Side-chain edits in a minibinder designed against an RNase H type-1 domain-containing protein

The target is an RNase H type-1 domain-containing protein from Brassiceae, possibly a single domain of it.

Target sequence: MSLQTPTPFVTCKTGAAWNKSSNKAGLAWVFIEITDAKKNQGSMTQDLVTSPLIAEALALRSGLVSAADMNLTQIHIFSDNSTLIRAINNDMQIKEIYEIITNIQQIASAFVDISFSHLSRNFNSEADTLAKNAIATLVVSDPLMRGTWT

Starting minibinder: LSPRRIVNLLIKAIYYLEQGMSLKETYQYLKKNEKIPPKDRAQLKEHLFVFFIPNGDETIEEVFGDDDD

Structure prediction before any mutation:
Amino acid sequence: MSLQTPTPFVTCKTGAAWNKSSNKAGLAWVFIEITDAKKNQGSMTQDLVTSPLIAEALALRSGLVSAADMNLTQIHIFSDNSTLIRAINNDMQIKEIYEIITNIQQIASAFVDISFSHLSRNFNSEADTLAKNAIATLVVSDPLMRGTWT
Amino acid sequence: LSPRRIVNLLIKAIYYLEQGMSLKETYQYLKKNEKIPPKDRAQLKEHLFVFFIPNGDETIEEVFGDDDD
């Protein structure tokens, strides 16, 4: 008789904050486990990001990679960038992010239940704040750039 | 309510909110049209609250009010 484990289902809100002057982005994702409404979240920074659309696409991919690393197979991912969601769902092709979209779709193929939907910015403030904090923390953590003591 | 049912209700809620409905109106509409039994209504309100009002000062009761049907 095999061991029975619960199959978790999560929602994931993603967001990005792009710094045009440095070509860097903060990327963030917030998971909510549906069964117990518990949150898990992550963020990172990314160099060589040349547009906000690229930043949003990378944030979504990073959330998906994080979900895969946690062995999740049932997820619903949200972005407040409708162009990105339409591109992922094959409603349109966007050359700027084509390789990122292809990579997202390849990773998604390993999931049992995965979907992507738009969520207006008003309801994505957690992910947006995390992404902004990731960029702000990078600047603050460099004492030579700020000239402050911690 | 099952996890898939909850997620589907959240997706529908996003649609109605984007059409201009308030969160309270959205809850009442979902309750009626999805035939949510009384035993599941508190759970639905909690998920709508957590997903859409993460940093609000209001309580679930202040946002949704009491069910009177």

Every structure and binding outcome described here is a computational prediction, not a measurement.

The first variant edits the binder with Val7→Ile in helix 1, His47→Trp in helix 3 and Asn55→Gln in a loop. Val7 lies against the target's Phe9, Ile34 and His76, His47 meets Ile34, and Asn55 has no stable partner. The variant ranks higher and becomes the template, the best design so far, on which further edits are made. Ile7 keeps the same partners, Trp47 adds target Thr11 and a hydrogen bond to the Ile34 backbone, and Gln55 grazes Glu126. Greater nonpolar coverage may help, though no edit can be credited alone.

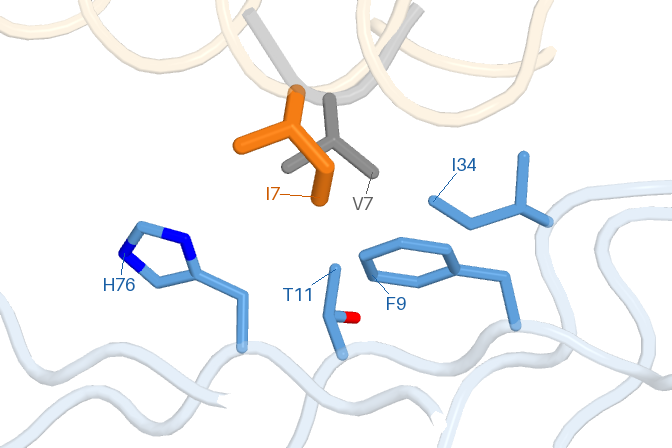
Val7→Ile, with the old side chain in gray, the new in orange and target Phe9, Thr11, Ile34 and His76 in blue. Each close-up shows one of several predicted models, with close polar atoms joined by dashes; the text goes by what most predictions agree on, which may be fewer bonds.

Ile11→Met, Glu46→Gln and Phe52→Leu come next. Binder Ile11 and Glu46 only brush the target's Ser117 and Ala37, respectively, while Phe52 rests on Phe123. Together the edits are predicted to weaken binding. Met11 remains peripheral, Gln46 settles on Ala37 and Leu52 still meets Phe123, but the binder's Ile14 loses target Phe78. That loss, or the loss of aromatic pairing at position 52, may be responsible.

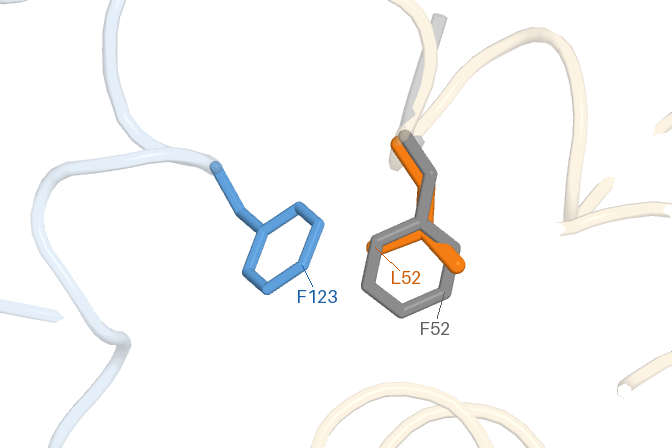
Phe52→Leu beside target Phe123.

Ile14→Phe enlarges a helix 1 residue that sits on the target's Phe78 and Leu119. This variant ranks far lower. The ring leaves Phe78 and lies along target His118, Leu119, Ser120 and Phe123, which suggests that it is too bulky for the space isoleucine fills.

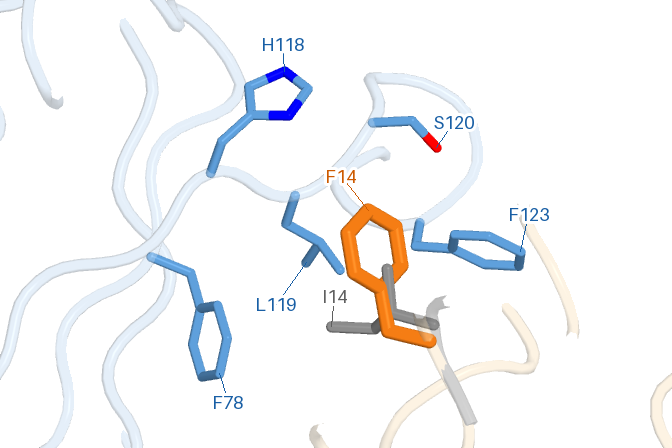
Ile14→Phe among target Phe78, His118, Leu119, Ser120 and Phe123.

Another variant combines Glu46→Arg, Phe52→Trp and Pro54→Leu. In the template, Glu46 skims target Ala37, Phe52 contacts Phe123, and the loop residue Pro54 lightly touches Ser125 and Glu126. Predicted binding is much weaker. The binder cannot be placed reliably, so the effects of charge reversal, a larger ring and a freer loop cannot be separated.

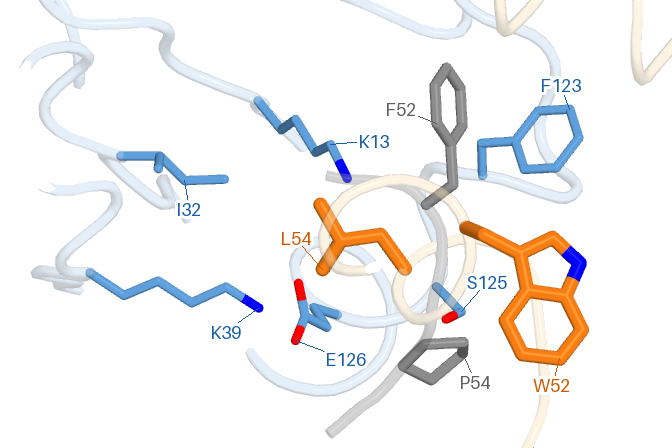
Phe52→Trp and Pro54→Leu overlaid on the template's pose, near target Lys39, Phe123, Ser125 and Glu126.

Val50→Lys puts a charge in helix 3, where valine contacts the target's Ile32 and Ala37. The variant ranks below the template. Lys50 stays against Ala37 and hydrogen-bonds to its backbone, but leaves Ile32. The new bond probably does not repay the lost hydrophobic contact.

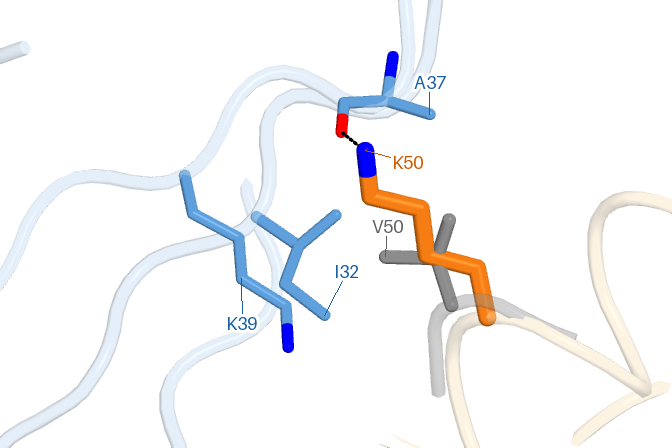
Val50→Lys with target Ile32, Ala37 and Lys39.

Pro3→His, Glu18→Thr and Phe52→Lys are tested together. The binder's Pro3 and Phe52 lie on target Phe9 and Phe123, respectively, and Glu18 is at the margin of Ser120. The combination ranks much lower. No dependable complex is predicted, and although making both phenylalanine partners polar is a plausible cause, it is not isolated.

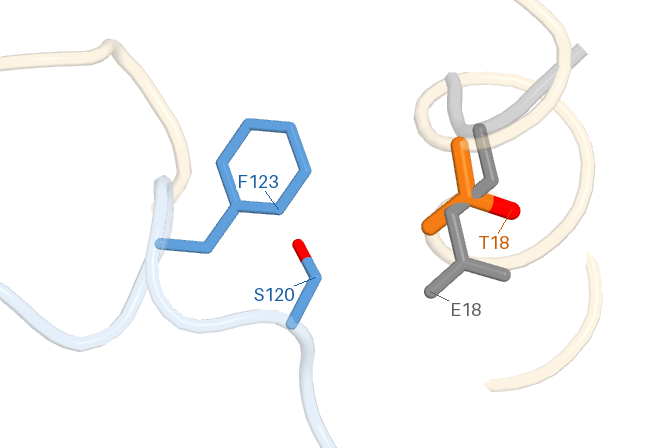
Glu18→Thr overlaid on the template's pose, near target Ser120 and Phe123.

Trp47→Leu shrinks the binder residue that covers target Thr11 and Ile34 and hydrogen-bonds to the Ile34 backbone. The edit is predicted to strengthen binding, and the template now carries it. Leu47 keeps only Ile34, but binder Gln43 gains a hydrogen bond to the target's Thr35 backbone, Phe51 reaches target Ile32, and Gln55 forms a backbone hydrogen bond with Glu126. The smaller side chain may let helix 3 seat more closely.

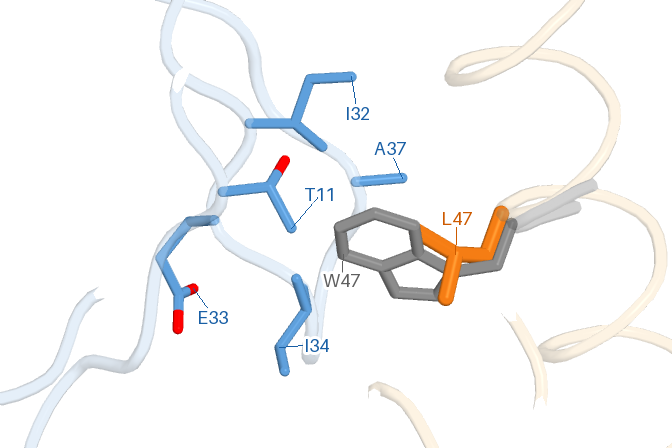
Trp47→Leu with target Thr11, Ile32, Ile34 and Ala37.

Ile11→Lys alters a helix 1 residue that, in this template, makes only slight contact with target His76. The ranking falls sharply, and the binder's placement becomes uncertain. So light a contact does not explain this, but Ile11 meets the target's Phe78 in other models, and a charge may be costly beside that nonpolar surface.

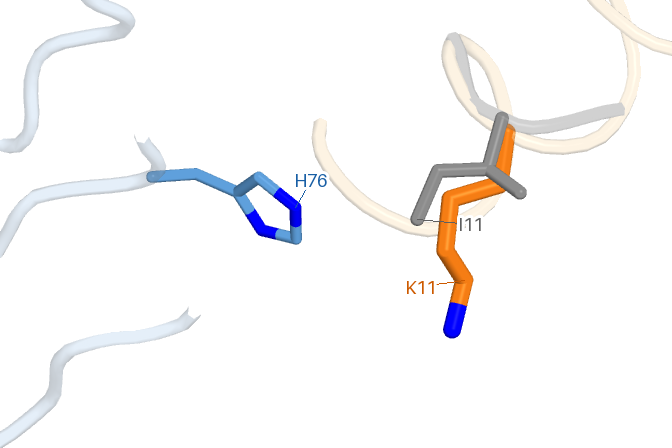
Ile11→Lys overlaid on the template's pose, near target His76.

Ile6→Ala, Ile11→Leu and Glu18→Asp all fall in helix 1. Ile6 rests on target Ile34, Ile11 grazes His76, and Glu18 grazes Ser120 and Phe123. This set ranks lower. Ala6 meets target Phe9 instead, Leu11 contacts Phe78 and Asp18 stays marginal. Binder Ile7 also loses Ile34, so reduced coverage of that target residue is one possible cause.

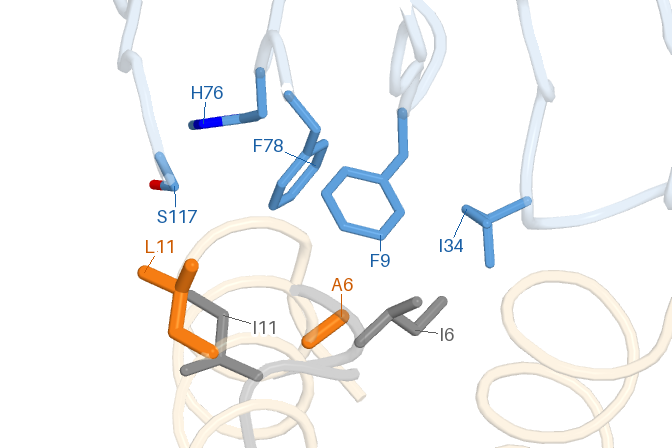
Ile6→Ala and Ile11→Leu with target Phe9, Ile34, His76 and Phe78.

The next variant carries Leu17→Pro, Gln43→Asn and Gln55→Glu. Binder Leu17 lies on target Phe123, Gln43 hydrogen-bonds to the Thr35 backbone, and Gln55 makes a backbone hydrogen bond with Glu126. Weaker binding is predicted. Pro17 still touches Phe123, Asn43 bonds to the Ile34 backbone instead, and Glu55 sits near the like charge of Glu126. Helix strain from proline or uncompensated repulsion could each contribute.

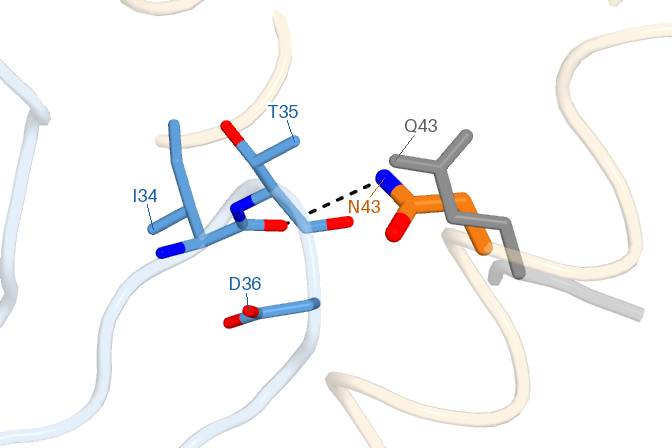
Gln43→Asn beside target Ile34, Thr35 and Asp36.

Ile6→Leu, Glu18→Ser and Leu47→Ile change two binder residues that rest on target Ile34, along with the glutamate at the edge of Ser120 and Phe123. The variant ranks far below the template and has no reliable binding mode. Side-chain shape around Ile34 may matter, but the glutamate's removal could equally be the cause.

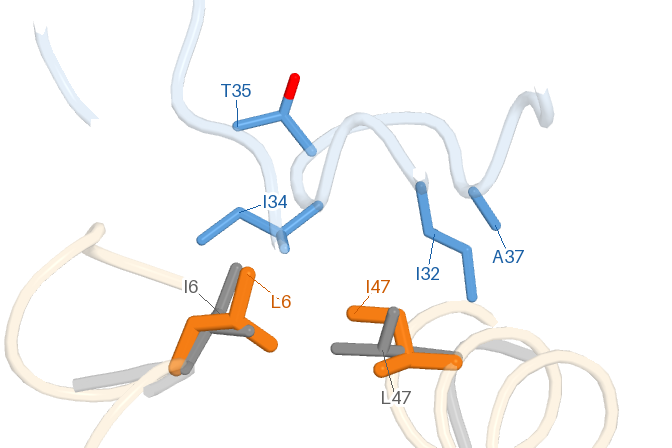
Leu47→Ile and Ile6→Leu overlaid on the template's pose, near target Ile32, Ile34, Thr35 and Ala37.

Ile7→Asn introduces a polar group where isoleucine meets the target's Phe9, Ile34 and His76. The ranking is essentially unchanged, and the template keeps Ile7. Asn7 retains these partners and hydrogen-bonds to His76, which may offset its lower hydrophobicity.

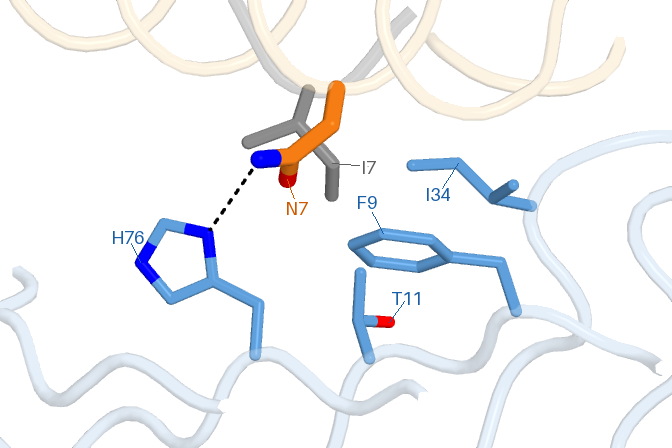
Ile7→Asn with target Phe9, Thr11, Ile34 and His76.

Val50→Pro replaces the helix 3 residue that now contacts target Ile32, Ala37 and Lys39. The edit is predicted to weaken binding greatly. The binder adopts a different pose, with Pro50 only brushing target Glu99 and Asn103. Proline lacks the backbone NH that a helix needs and probably distorts this part of the binding face.

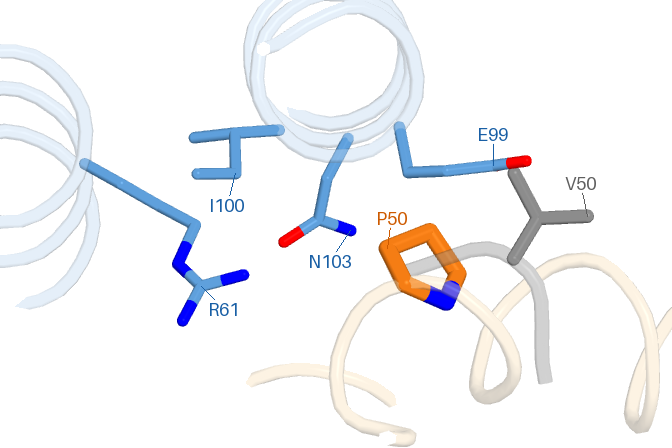
Val50→Pro near target Arg61, Glu99, Ile100 and Asn103, with the template overlaid on the variant's pose.

Phe51→Leu removes a helix 3 ring that contacts the target's Thr11, Lys13, Ile32, Phe78 and Leu119, at a position that also makes a backbone hydrogen bond with Lys13. This variant ranks lower. Leu51 keeps that bond and Ile32 but loses the other packing, so it appears too small to span the site.

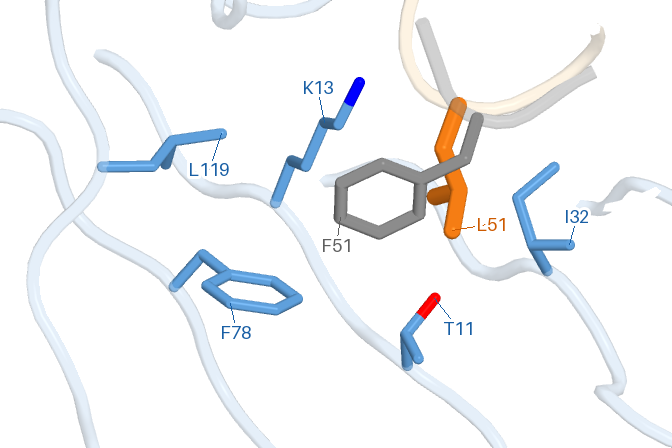
Phe51→Leu with target Thr11, Lys13, Ile32, Phe78 and Leu119.

Glu18→Lys reverses the charge of a helix 1 residue that lightly touches target Ser120 and Phe123. It ranks much lower, and the model no longer settles on a complex. The glutamate's sparse contacts do not account for this, although longer-range electrostatics might.

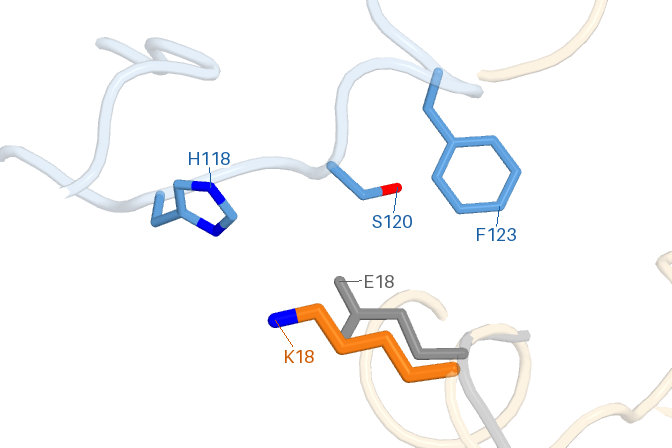
Glu18→Lys overlaid on the template's pose, near target His118, Ser120 and Phe123.

Leu47→Lys places a charged side chain where leucine rests on target Ile34. A large drop in predicted binding follows. Lys47 hydrogen-bonds to the backbone at Ile34 and Thr35 but gives up the packing, and binder Gln43, Glu46 and Val50 all lose contacts. As at position 50, backbone bonds from lysine seem a poor exchange for nonpolar contact.

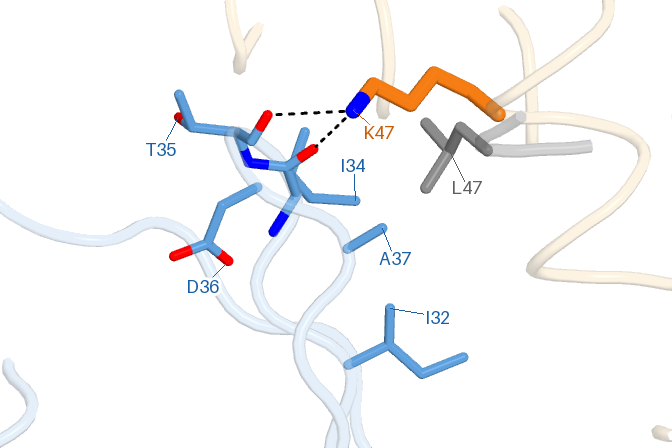
Leu47→Lys with target Ile32, Ile34, Thr35, Asp36 and Ala37.

Gln55→Asp adds a negative charge to the binder's loop, where glutamine makes a backbone hydrogen bond with target Glu126. The variant ranks higher and becomes the template. Asp55 forms a salt bridge with target Lys39, which probably outweighs the nearby like charge of Glu126. The earlier Glu55 showed the same proximity to Glu126 without the bridge, although other edits accompanied it.

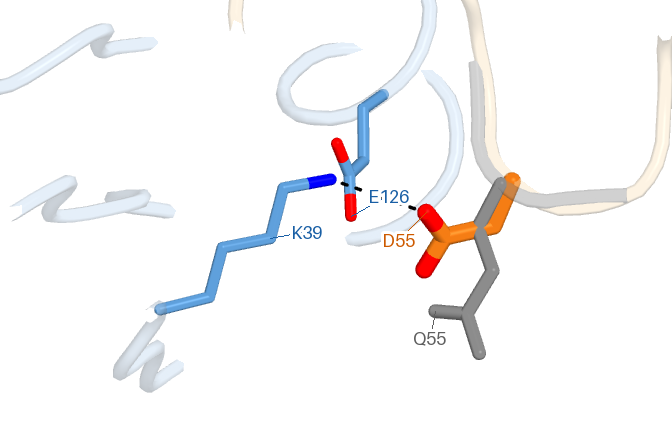
Gln55→Asp with target Lys39 and Glu126.

Arg4→Glu reverses the charge of the helix 1 residue that forms a salt bridge with target Asp113. Binding is predicted to be far weaker. Glu4 finds no stable partner, and binder Ile7, Gln43 and Glu46 also lose contacts, suggesting that the charge pair helps hold the whole binder in position.

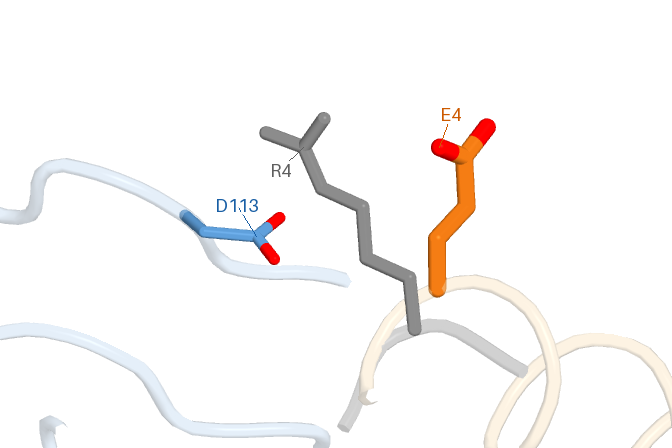
Arg4→Glu beside target Asp113.

Phe51→Gln substitutes a polar amide for the ring lying across target Thr11, Lys13, Ile32, Phe78 and Leu119. The variant ranks far lower. Gln51 makes no lasting contact, the binder shifts, and its Ile7, Ile11 and Gln43 lose contacts too. Taken with the milder loss from leucine, this suggests that the site needs both hydrophobicity and size.

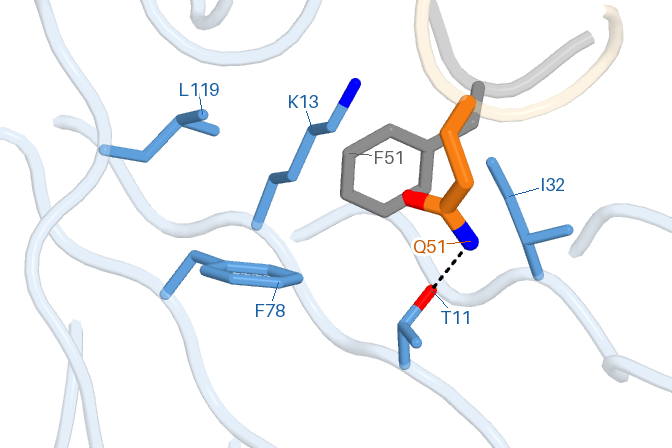
Phe51→Gln with target Thr11, Lys13, Ile32, Phe78 and Leu119.

The best design overall differs from the start by Val7→Ile, His47→Leu and Asn55→Asp. It ranks far higher than the starting binder, and its interface is predicted with confidence.

Final minibinder: LSPRRIINLLIKAIYYLEQGMSLKETYQYLKKNEKIPPKDRAQLKELLFVFFIPDGDETIEEVFGDDDD

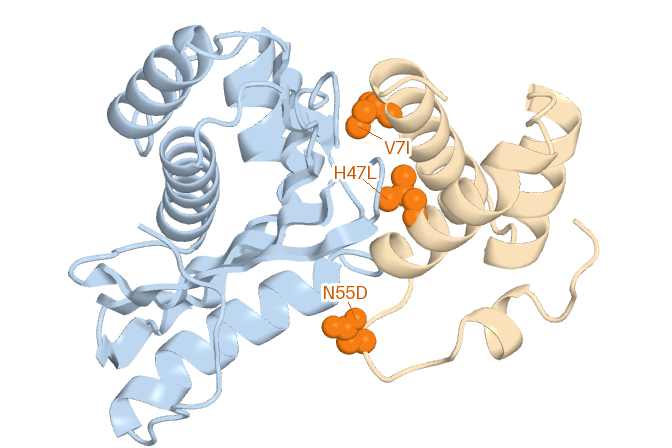
The final complex, with the target in pale blue, the binder in pale orange and the side chains changed from the start as orange spheres.

For this target, the predictions favor a closely fitted nonpolar face on helices 1 and 3. Its center is an aromatic ring at binder position 51, spanning the target's Thr11, Lys13, Ile32, Phe78 and Leu119. Around it, moderately sized aliphatic residues fare best: Ile14 on target Phe78 and Leu119, Leu47 on Ile34, Val50 on Ile32 and Ala37, and Ile11 by His76 and Phe78. Position 7 accepts either isoleucine or an asparagine that bonds to target His76. Binder Ile6 covers target Ile34, and Leu17 and Phe52 cover Phe123, but these positions were edited only in combination, so their needs are less certain.

At the edges, the predictions favor complementary charges, with binder Arg4 facing target Asp113 and binder Asp55 facing target Lys39. They also favor keeping Glu18, for reasons that remain unclear. They disfavor lysine at binder positions 11, 18, 47 and 50, a negative charge at 4, proline at 50, phenylalanine at 14, and a smaller or polar residue at 51. Added hydrogen bonds to the target's backbone do not appear to compensate for lost hydrophobic packing.